User: The target is the endoribonuclease MazF from Bacillota: MMRRGDVYLADLSPVQGSEQGGIRPVVIIQNDTGNKYSPTVIVAAITGRINKAKIPTHVEIEKSKYKLDKDSVILLEQIRTLDKNRLKEKLTYLSDKKMKEVNNAIDISLGLHTIRSHKA

The starting nanobody, numbered sequentially along its chain, is: EVKLVESGGGLVQPGGSLRLSCAASGFSILLAEMGWYRQTPGKQRDLVADIDDFGYTYYGDSVKGRFTISRDNTKNTVYLQMNSLKPEDTAVYYCAAFRYGIKSKTYWGQGTQVTVSS

In silico complex, binder last:
């Protein structure tokens, strides 16, 4: 069963031209009720090269910690909805701490203007 | 069949410029992370620059500010504009494509020689 924070290899082929394309890792950012009941899932794209310029909508992840092919960056400005059948293989899952970073980057990307802090 | 063909190398004086091209066939560069590496005899290939399919770039410290990687998706081609060339830039330059899959792969071109000499 897929859950928020899971990382899958996704087939983005047939999306040609003006959108993100190709096979790539993605992280599930949809809530788990949607993950259970919806035919679709909301994801953010993952790309290689950790040393790219710092951008507040990017979250870095280490290959050694998450069993990835290379050090990578989650792109919270590259969000899309996929049919669940495009998810091919679960690669790993992110820690709660990393998902807190993802949540903050989502807020920035969507113009929510408040970096939500986890209250004790 | 995936194929990468570099061109644009040659002999140039220090301070000069060259533009390298990498023509890809057998796949769309829209689907790959593309890069340029260089190698001198007896050494490993060093990353010079890369560009992902979202257009984000990286440059090695020794070339930052002098080199620019770009892509032309209509020509399925990646470029490396090299300005302010130095003798230390002398190397064979390789185009590379990284493609995700169940087992991800890196594909290499044959290389093109760049020589910076007075």
């Amino acid at each position: 069963m897929m859950r928020r924070g899971d990382v899958y290899l996704a087939d983005l082929s047939p999306v040609q031209g003006s959108e993100q394309g190709g096979i790539r890792p993605v992280v599930i950012i949809q809530n788990d009720t949607g993950n259970k009941y919806s035919p679709t899932v909301i994801v953010a794209a993952i790309t290689g090269r950790i040393n790219k310029a710092k951008i507040p909508t990017h979250v870095e992840i280490e290959k050694s910690k998450y069993k990835l092919d290379k050090d990578s960056v989650i792109l919270l400005e590259q969000i899309r909805t996929l049919d669940k059948n495009r998810l091919k293989e679960k690669l790993t899952y992110l820690s709660d701490k990393k998902m807190k970073e993802v949540n903050n980057a989502i807020d920035i990307s969507l113009g929510l203007h408040t970096i939500r802090s986890h209250k004790a | 069949e995936v194929k990468l063909v570099e061109s644009g190398g040659g002999l140039v004086q220090p301070g000069g410029s060259l533009r390298l091209s990498c023509a890809a066939s057998g796949f769309s560069i829209l689907l790959a992370e593309m890069g340029w590496y260089r190698q001198t005899p007896g050494k490993q290939r060093d990353l010079v620059a890369d560009i992902d399919d979202f257009g984000y770039t990286y440059y090695g410290d020794s070339v930052k500010g002098r080199f620019t990687i770009s892509r032309d998706n209509t020509k399925n081609t990646v470029y490396l504009q090299m300005n302010s060339l130095k003798p230390e830039d002398t190397a064979v330059y390789y185009c590379a494509a990284f493609r995700y899959g169940i087992k991800s792969k890196t594909y290499w071109g044959q290389g093109t020689q760049v020589t910076v000499s007075s």

How does it sit on the target?

Reply: In the binder's CDR1, L31 lies against target G21 and G22, and E33 pairs with target K70. CDR2 spans target R24, T47, R49 and L75, while CDR3 reaches target P25 and D69. All structures and binding changes here are computed, and none is confirmed experimentally.

User: What does the substitution D52→L do?

Reply: D52, in CDR2, rests against target T47 and hydrogen-bonds to it. The candidate ranks far worse than the start, and its placement is uncertain. Leucine cannot make that bond and probably leaves a polar group unsatisfied.

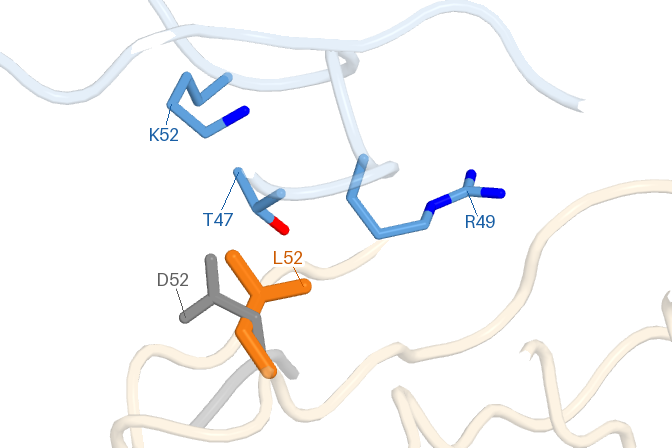
D52→L beside target T47, R49 and K52, with the old side chain gray, the new one orange and target residues blue. The close-ups each come from a single predicted structure, whose polar contacts are dashed; the text goes by what most predictions agree on, which may be fewer bonds.

User: And Y100→Q?

Reply: Y100, in CDR3, lies against target L9, I23, R24 and P25. Glutamine is predicted to weaken binding greatly. No reliable pose emerges, but this patch likely needs a broad ring to cover it.

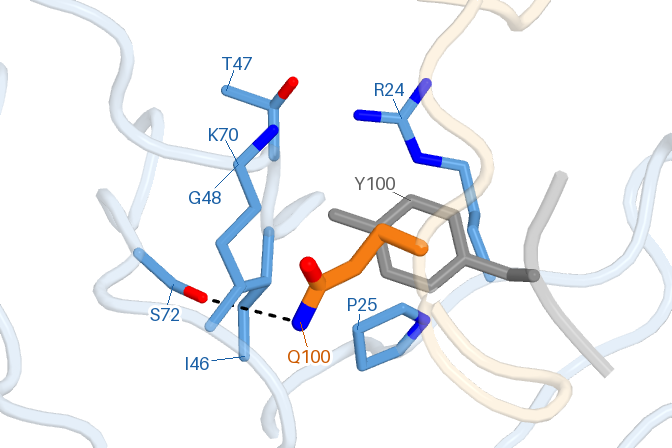
Y100→Q near target R24, P25 and K70.

User: What about E33→R?

Reply: Besides its salt bridge to target K70, E33 hydrogen-bonds to target T47 and the G48 backbone. Arginine is strongly disfavored by the calculation, which cannot place the binder with confidence. A positive charge presumably repels the target's lysine.

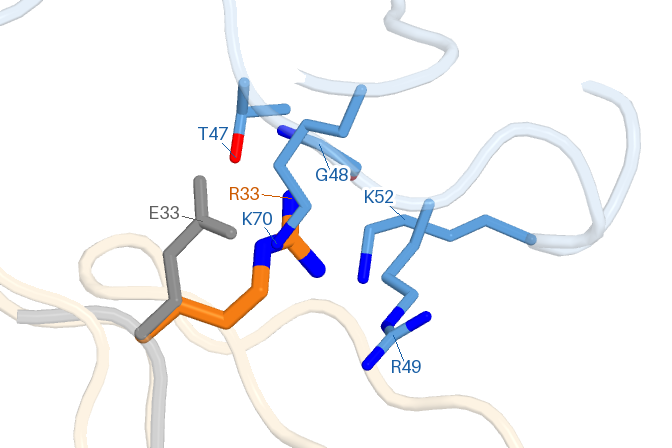
E33→R, laid onto the earlier design's pose, near target T47, G48 and K70.

User: How does L31→Y fare?

Reply: L31 sits against target G21 and G22. This candidate is expected to be a stronger binder and becomes the incumbent, the running best that takes further substitutions. Tyrosine touches the same glycines, and its flat ring may fit their exposed backbone better than branched leucine does.

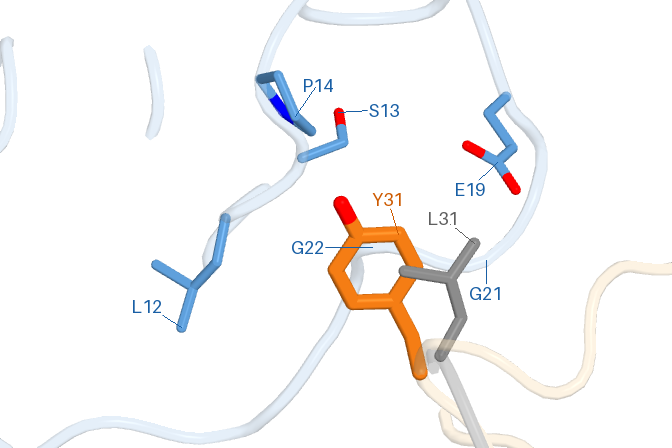
L31→Y near target P14, G21 and G22.

User: What happens with M34→Y?

Reply: M34, in CDR1, has no consistent contact with the target. The candidate ranks worse than the incumbent. Tyrosine has none either, but binder Y31 gains contact with target P14 and binder D50 stops packing against target R49. The bulkier residue may disturb the loop's support.

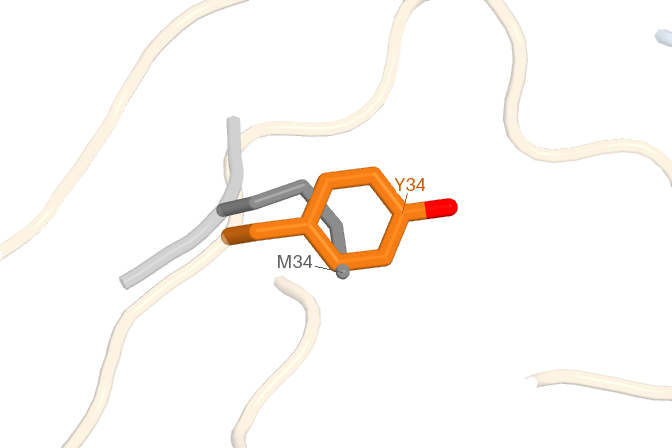
M34→Y, with no target residue close enough to draw.

User: And Y56→F?

Reply: Y56, in CDR2, leans on target H58 and L75 and hydrogen-bonds to target E77. The substitution is predicted to weaken binding. Phenylalanine keeps the packing but loses the bond, so the hydroxyl appears to matter.

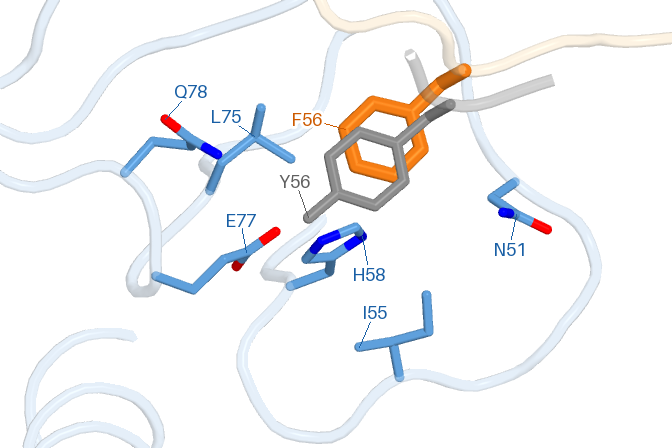
Y56→F near target H58, L75 and E77.

User: What does E33→I do?

Reply: E33 makes polar contacts with target T47, G48 and K70. Isoleucine is disfavored by the calculation. It merely rests against target G48, which probably cannot repay the lost hydrogen bonds and salt bridge.

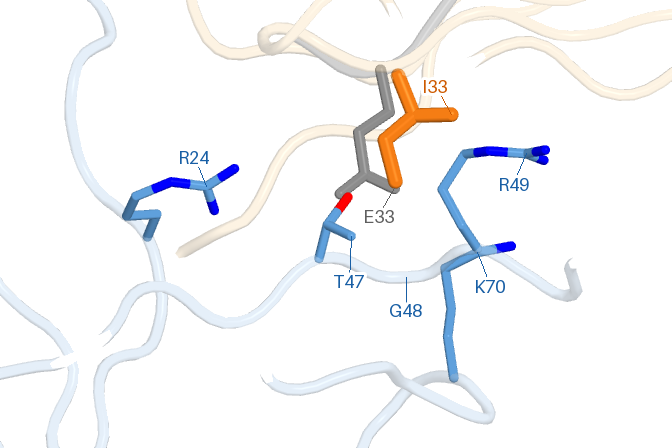
E33→I near target T47, G48 and K70.

User: How about F98→W?

Reply: F98, in CDR3, presses against target D69 and K70. With tryptophan, the design is expected to be a much weaker binder. Its pose is unresolved, perhaps because the larger ring does not fit the space.

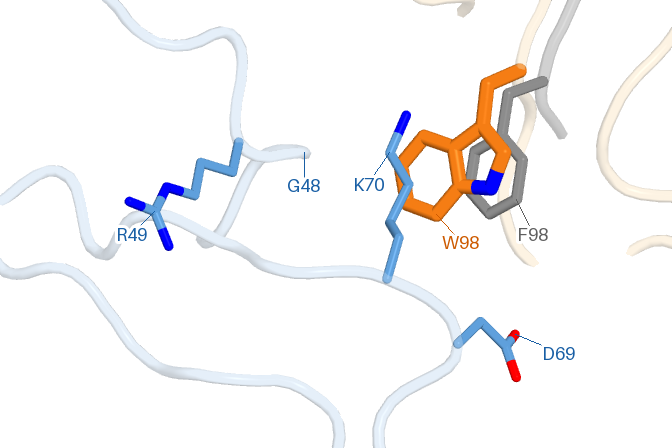
F98→W near target R49, D69 and K70.

User: And F54→S?

Reply: F54, in CDR2, nestles among target R24, A45, L75 and Q78. This candidate ranks far worse and has no dependable pose. Small, polar serine would likely leave that partly hydrophobic site unfilled.

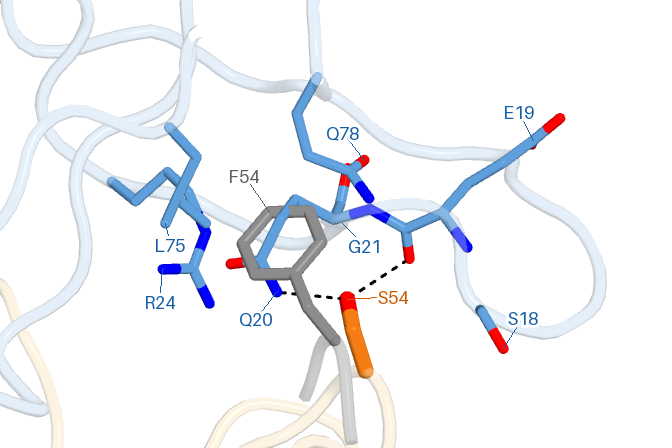
F54→S near target R24, L75 and Q78.

User: What does E33→R do with binder Y31 present?

Reply: E33 still bonds to target T47, G48 and K70. Arginine is again predicted to weaken binding sharply, with no trustworthy placement. The tyrosine apparently cannot offset the charge reversal.

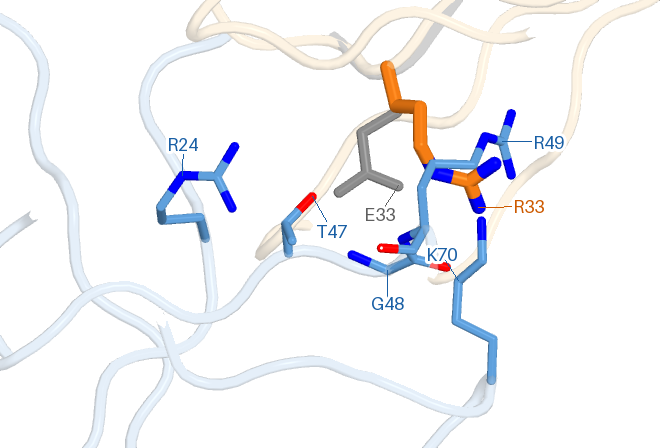
E33→R, overlaid on the earlier design's pose, near target R24, T47 and K70.

User: What about L30→F?

Reply: L30, in CDR1, makes no lasting target contact. The candidate ranks about level with the incumbent, which stays. Phenylalanine does not engage the target either, suggesting the position lies outside the interface.

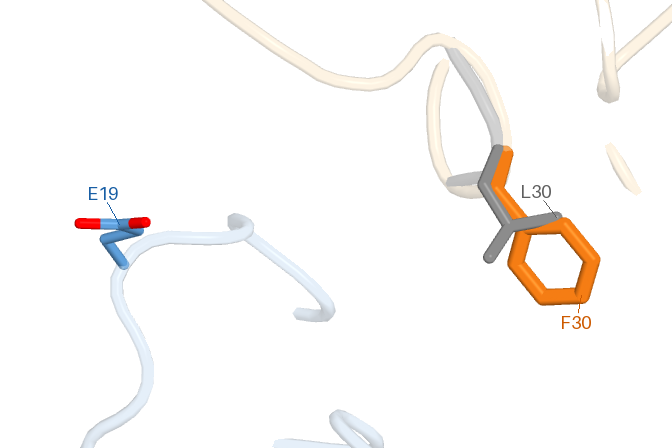
L30→F near target E19.

User: And Y31→G?

Reply: Y31 covers target G21 and G22. Glycine is predicted to leave binding about the same, so Y31 is kept. The glycine's backbone hydrogen-bonds to target R24 and the G21 backbone. Binder D52 and Y58 gain contact with target I50, and binder S104 adds a backbone hydrogen bond to target D69, while binder D50 loses its packing and salt bridge with target R49. The new contacts may make up for the missing ring.

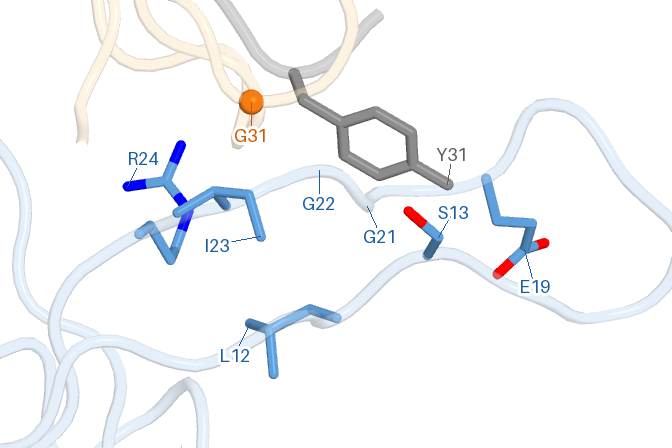
Y31→G near target G21, G22 and R24.

User: How does E33→G fare?

Reply: E33 links to target T47, G48 and K70. Glycine is heavily disfavored by the calculation, and no clear pose results. Since removal introduces neither bulk nor repulsion, the glutamate's own bonds seem important.

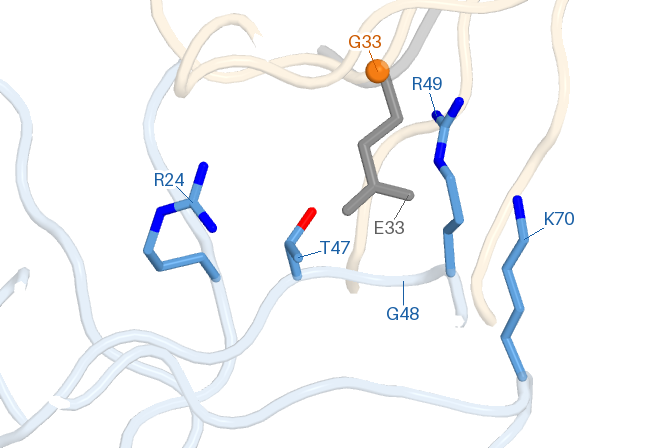
E33→G near target T47, G48 and K70.

User: And E33→F?

Reply: This replaces the same bonds to target T47, G48 and K70. The candidate ranks far worse. The ring lies against target G48 and R49, but nonpolar bulk seems a poor exchange for charge pairing.

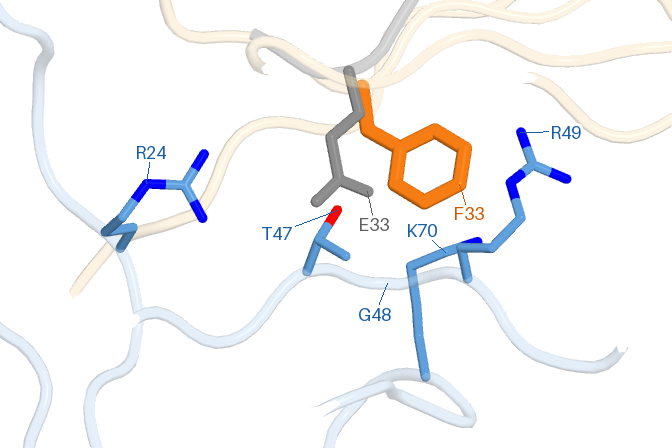
E33→F near target G48, R49 and K70.

User: What does L30→R do?

Reply: L30 has no regular partner on the target. Arginine is neither favored nor disfavored by the calculation, and the incumbent stands. It finds no partner either, which probably explains the tolerance.

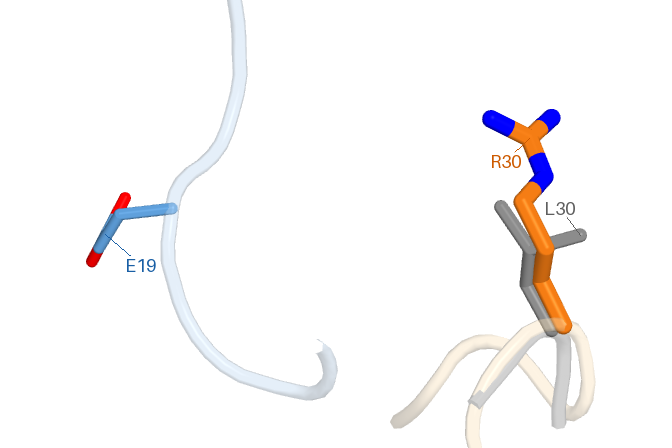
L30→R near target E19.

User: What happens with Y58→G?

Reply: Y58, in CDR2, only grazes target I50 and N51. The substitution is predicted to strengthen binding and joins Y31 in the incumbent. Glycine's contact is just as faint, but binder L47 and D50 now meet target I50, while D50 gives up its packing and salt bridge with target R49. Removing the ring may let its neighbors settle against this target loop.

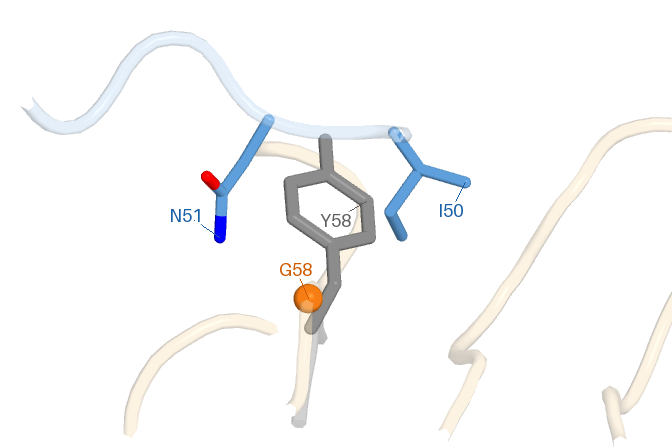
Y58→G near target I50 and N51.

User: How about F54→V?

Reply: F54 fills the site formed by target R24, A45, L75 and Q78. The candidate is expected to be a weaker binder. Valine touches target S18 and Q20 instead. Binder Y31 reaches target V15, binder D52 and D53 hydrogen-bond to target Q20 and the G21 backbone respectively, and binder Y100 loses target I23. This rearrangement apparently cannot replace the ring's packing.

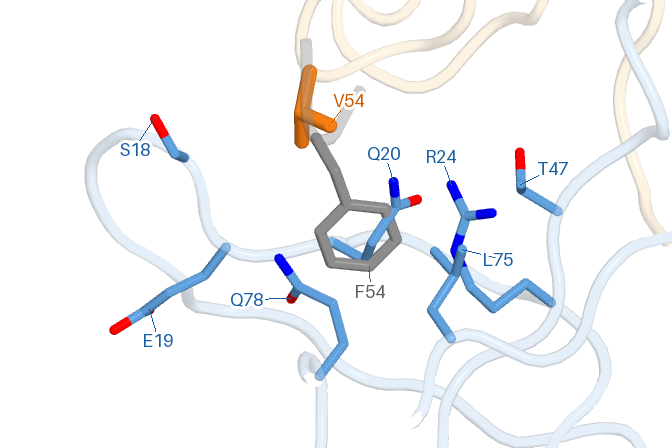
F54→V near target S18, Q20, R24 and L75.

User: And Y100→W?

Reply: In the incumbent, Y100 contacts target I23, R24 and P25. Tryptophan is favored by the calculation and is carried forward. It keeps target R24 and P25, leaves I23 and reaches D69 and K70, while binder S104 also settles against target D69. The larger ring plausibly bridges both patches, consistent with glutamine's poor showing.

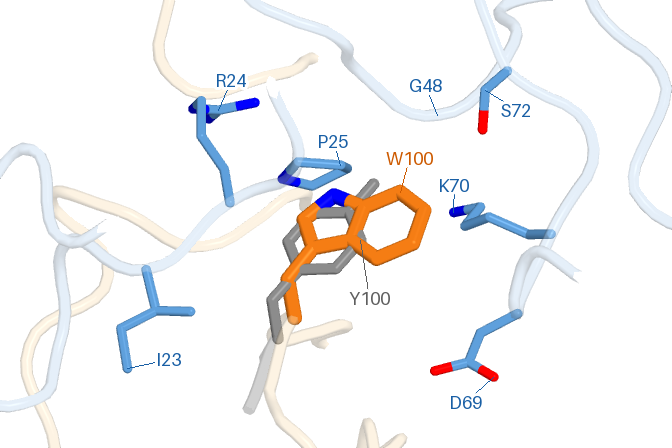
Y100→W near target R24, P25, D69 and K70.

User: What about T57→A?

Reply: T57, in CDR2, has no persistent target contact. The candidate ranks about the same, so threonine stays. Alanine brushes target I50, N51 and K52, probably too lightly to matter.

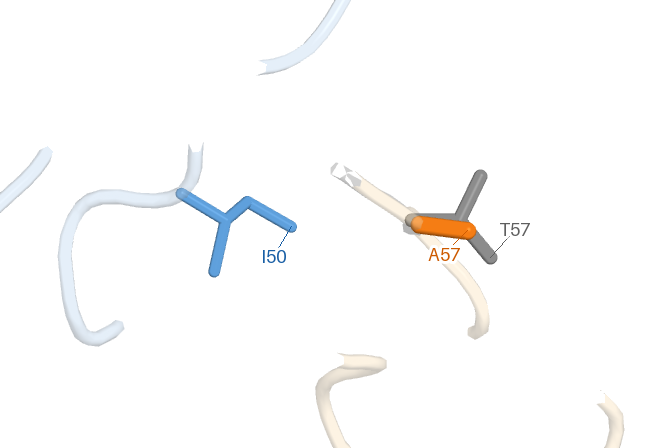
T57→A near target I50.

User: Which design ranks best overall?

Reply: The one carrying L31→Y + Y58→G + Y100→W: EVKLVESGGGLVQPGGSLRLSCAASGFSILYAEMGWYRQTPGKQRDLVADIDDFGYTGYGDSVKGRFTISRDNTKNTVYLQMNSLKPEDTAVYYCAAFRWGIKSKTYWGQGTQVTVSS

It is expected to be a much stronger binder than the start, and its interface is predicted with confidence.

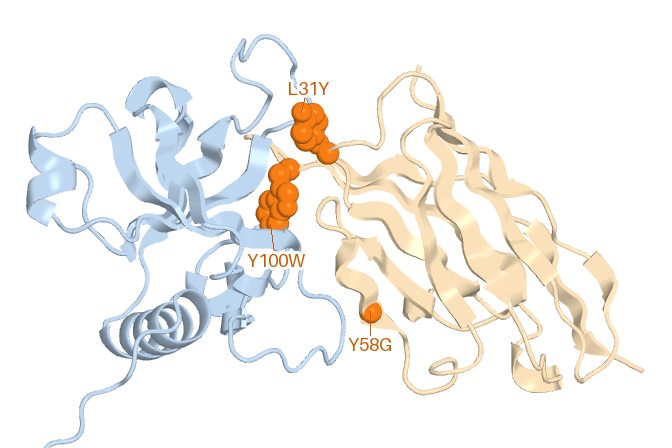
The whole final complex, with the target pale blue, the binder pale orange and side chains that differ from the start as orange spheres.

User: What does this target want from a binder?

Reply: The predictions favor acidic residues flanked by aromatic rings. In the best design, binder E33 pairs with target R24 and K70 and hydrogen-bonds to target T47 and G48. Binder D52 also bonds to target T47, and binder D53, which no candidate varies, pairs with target R24.

Among the binder's rings, they favor phenylalanine at 54 against target A45 and L75, tyrosine at 56 for its bond to target E77, phenylalanine at 98 against target K70, and tryptophan at 100 spanning target P25 and D69. Binder position 31 takes tyrosine or glycine, 58 does better with glycine than tyrosine, and 30 and 57 tolerate the substitutions tried.

On the binder, the predictions argue against replacing the acids at 33 or 52, losing the rings at 54 or 100, removing the hydroxyl at 56, and adding bulk at 34 or 98.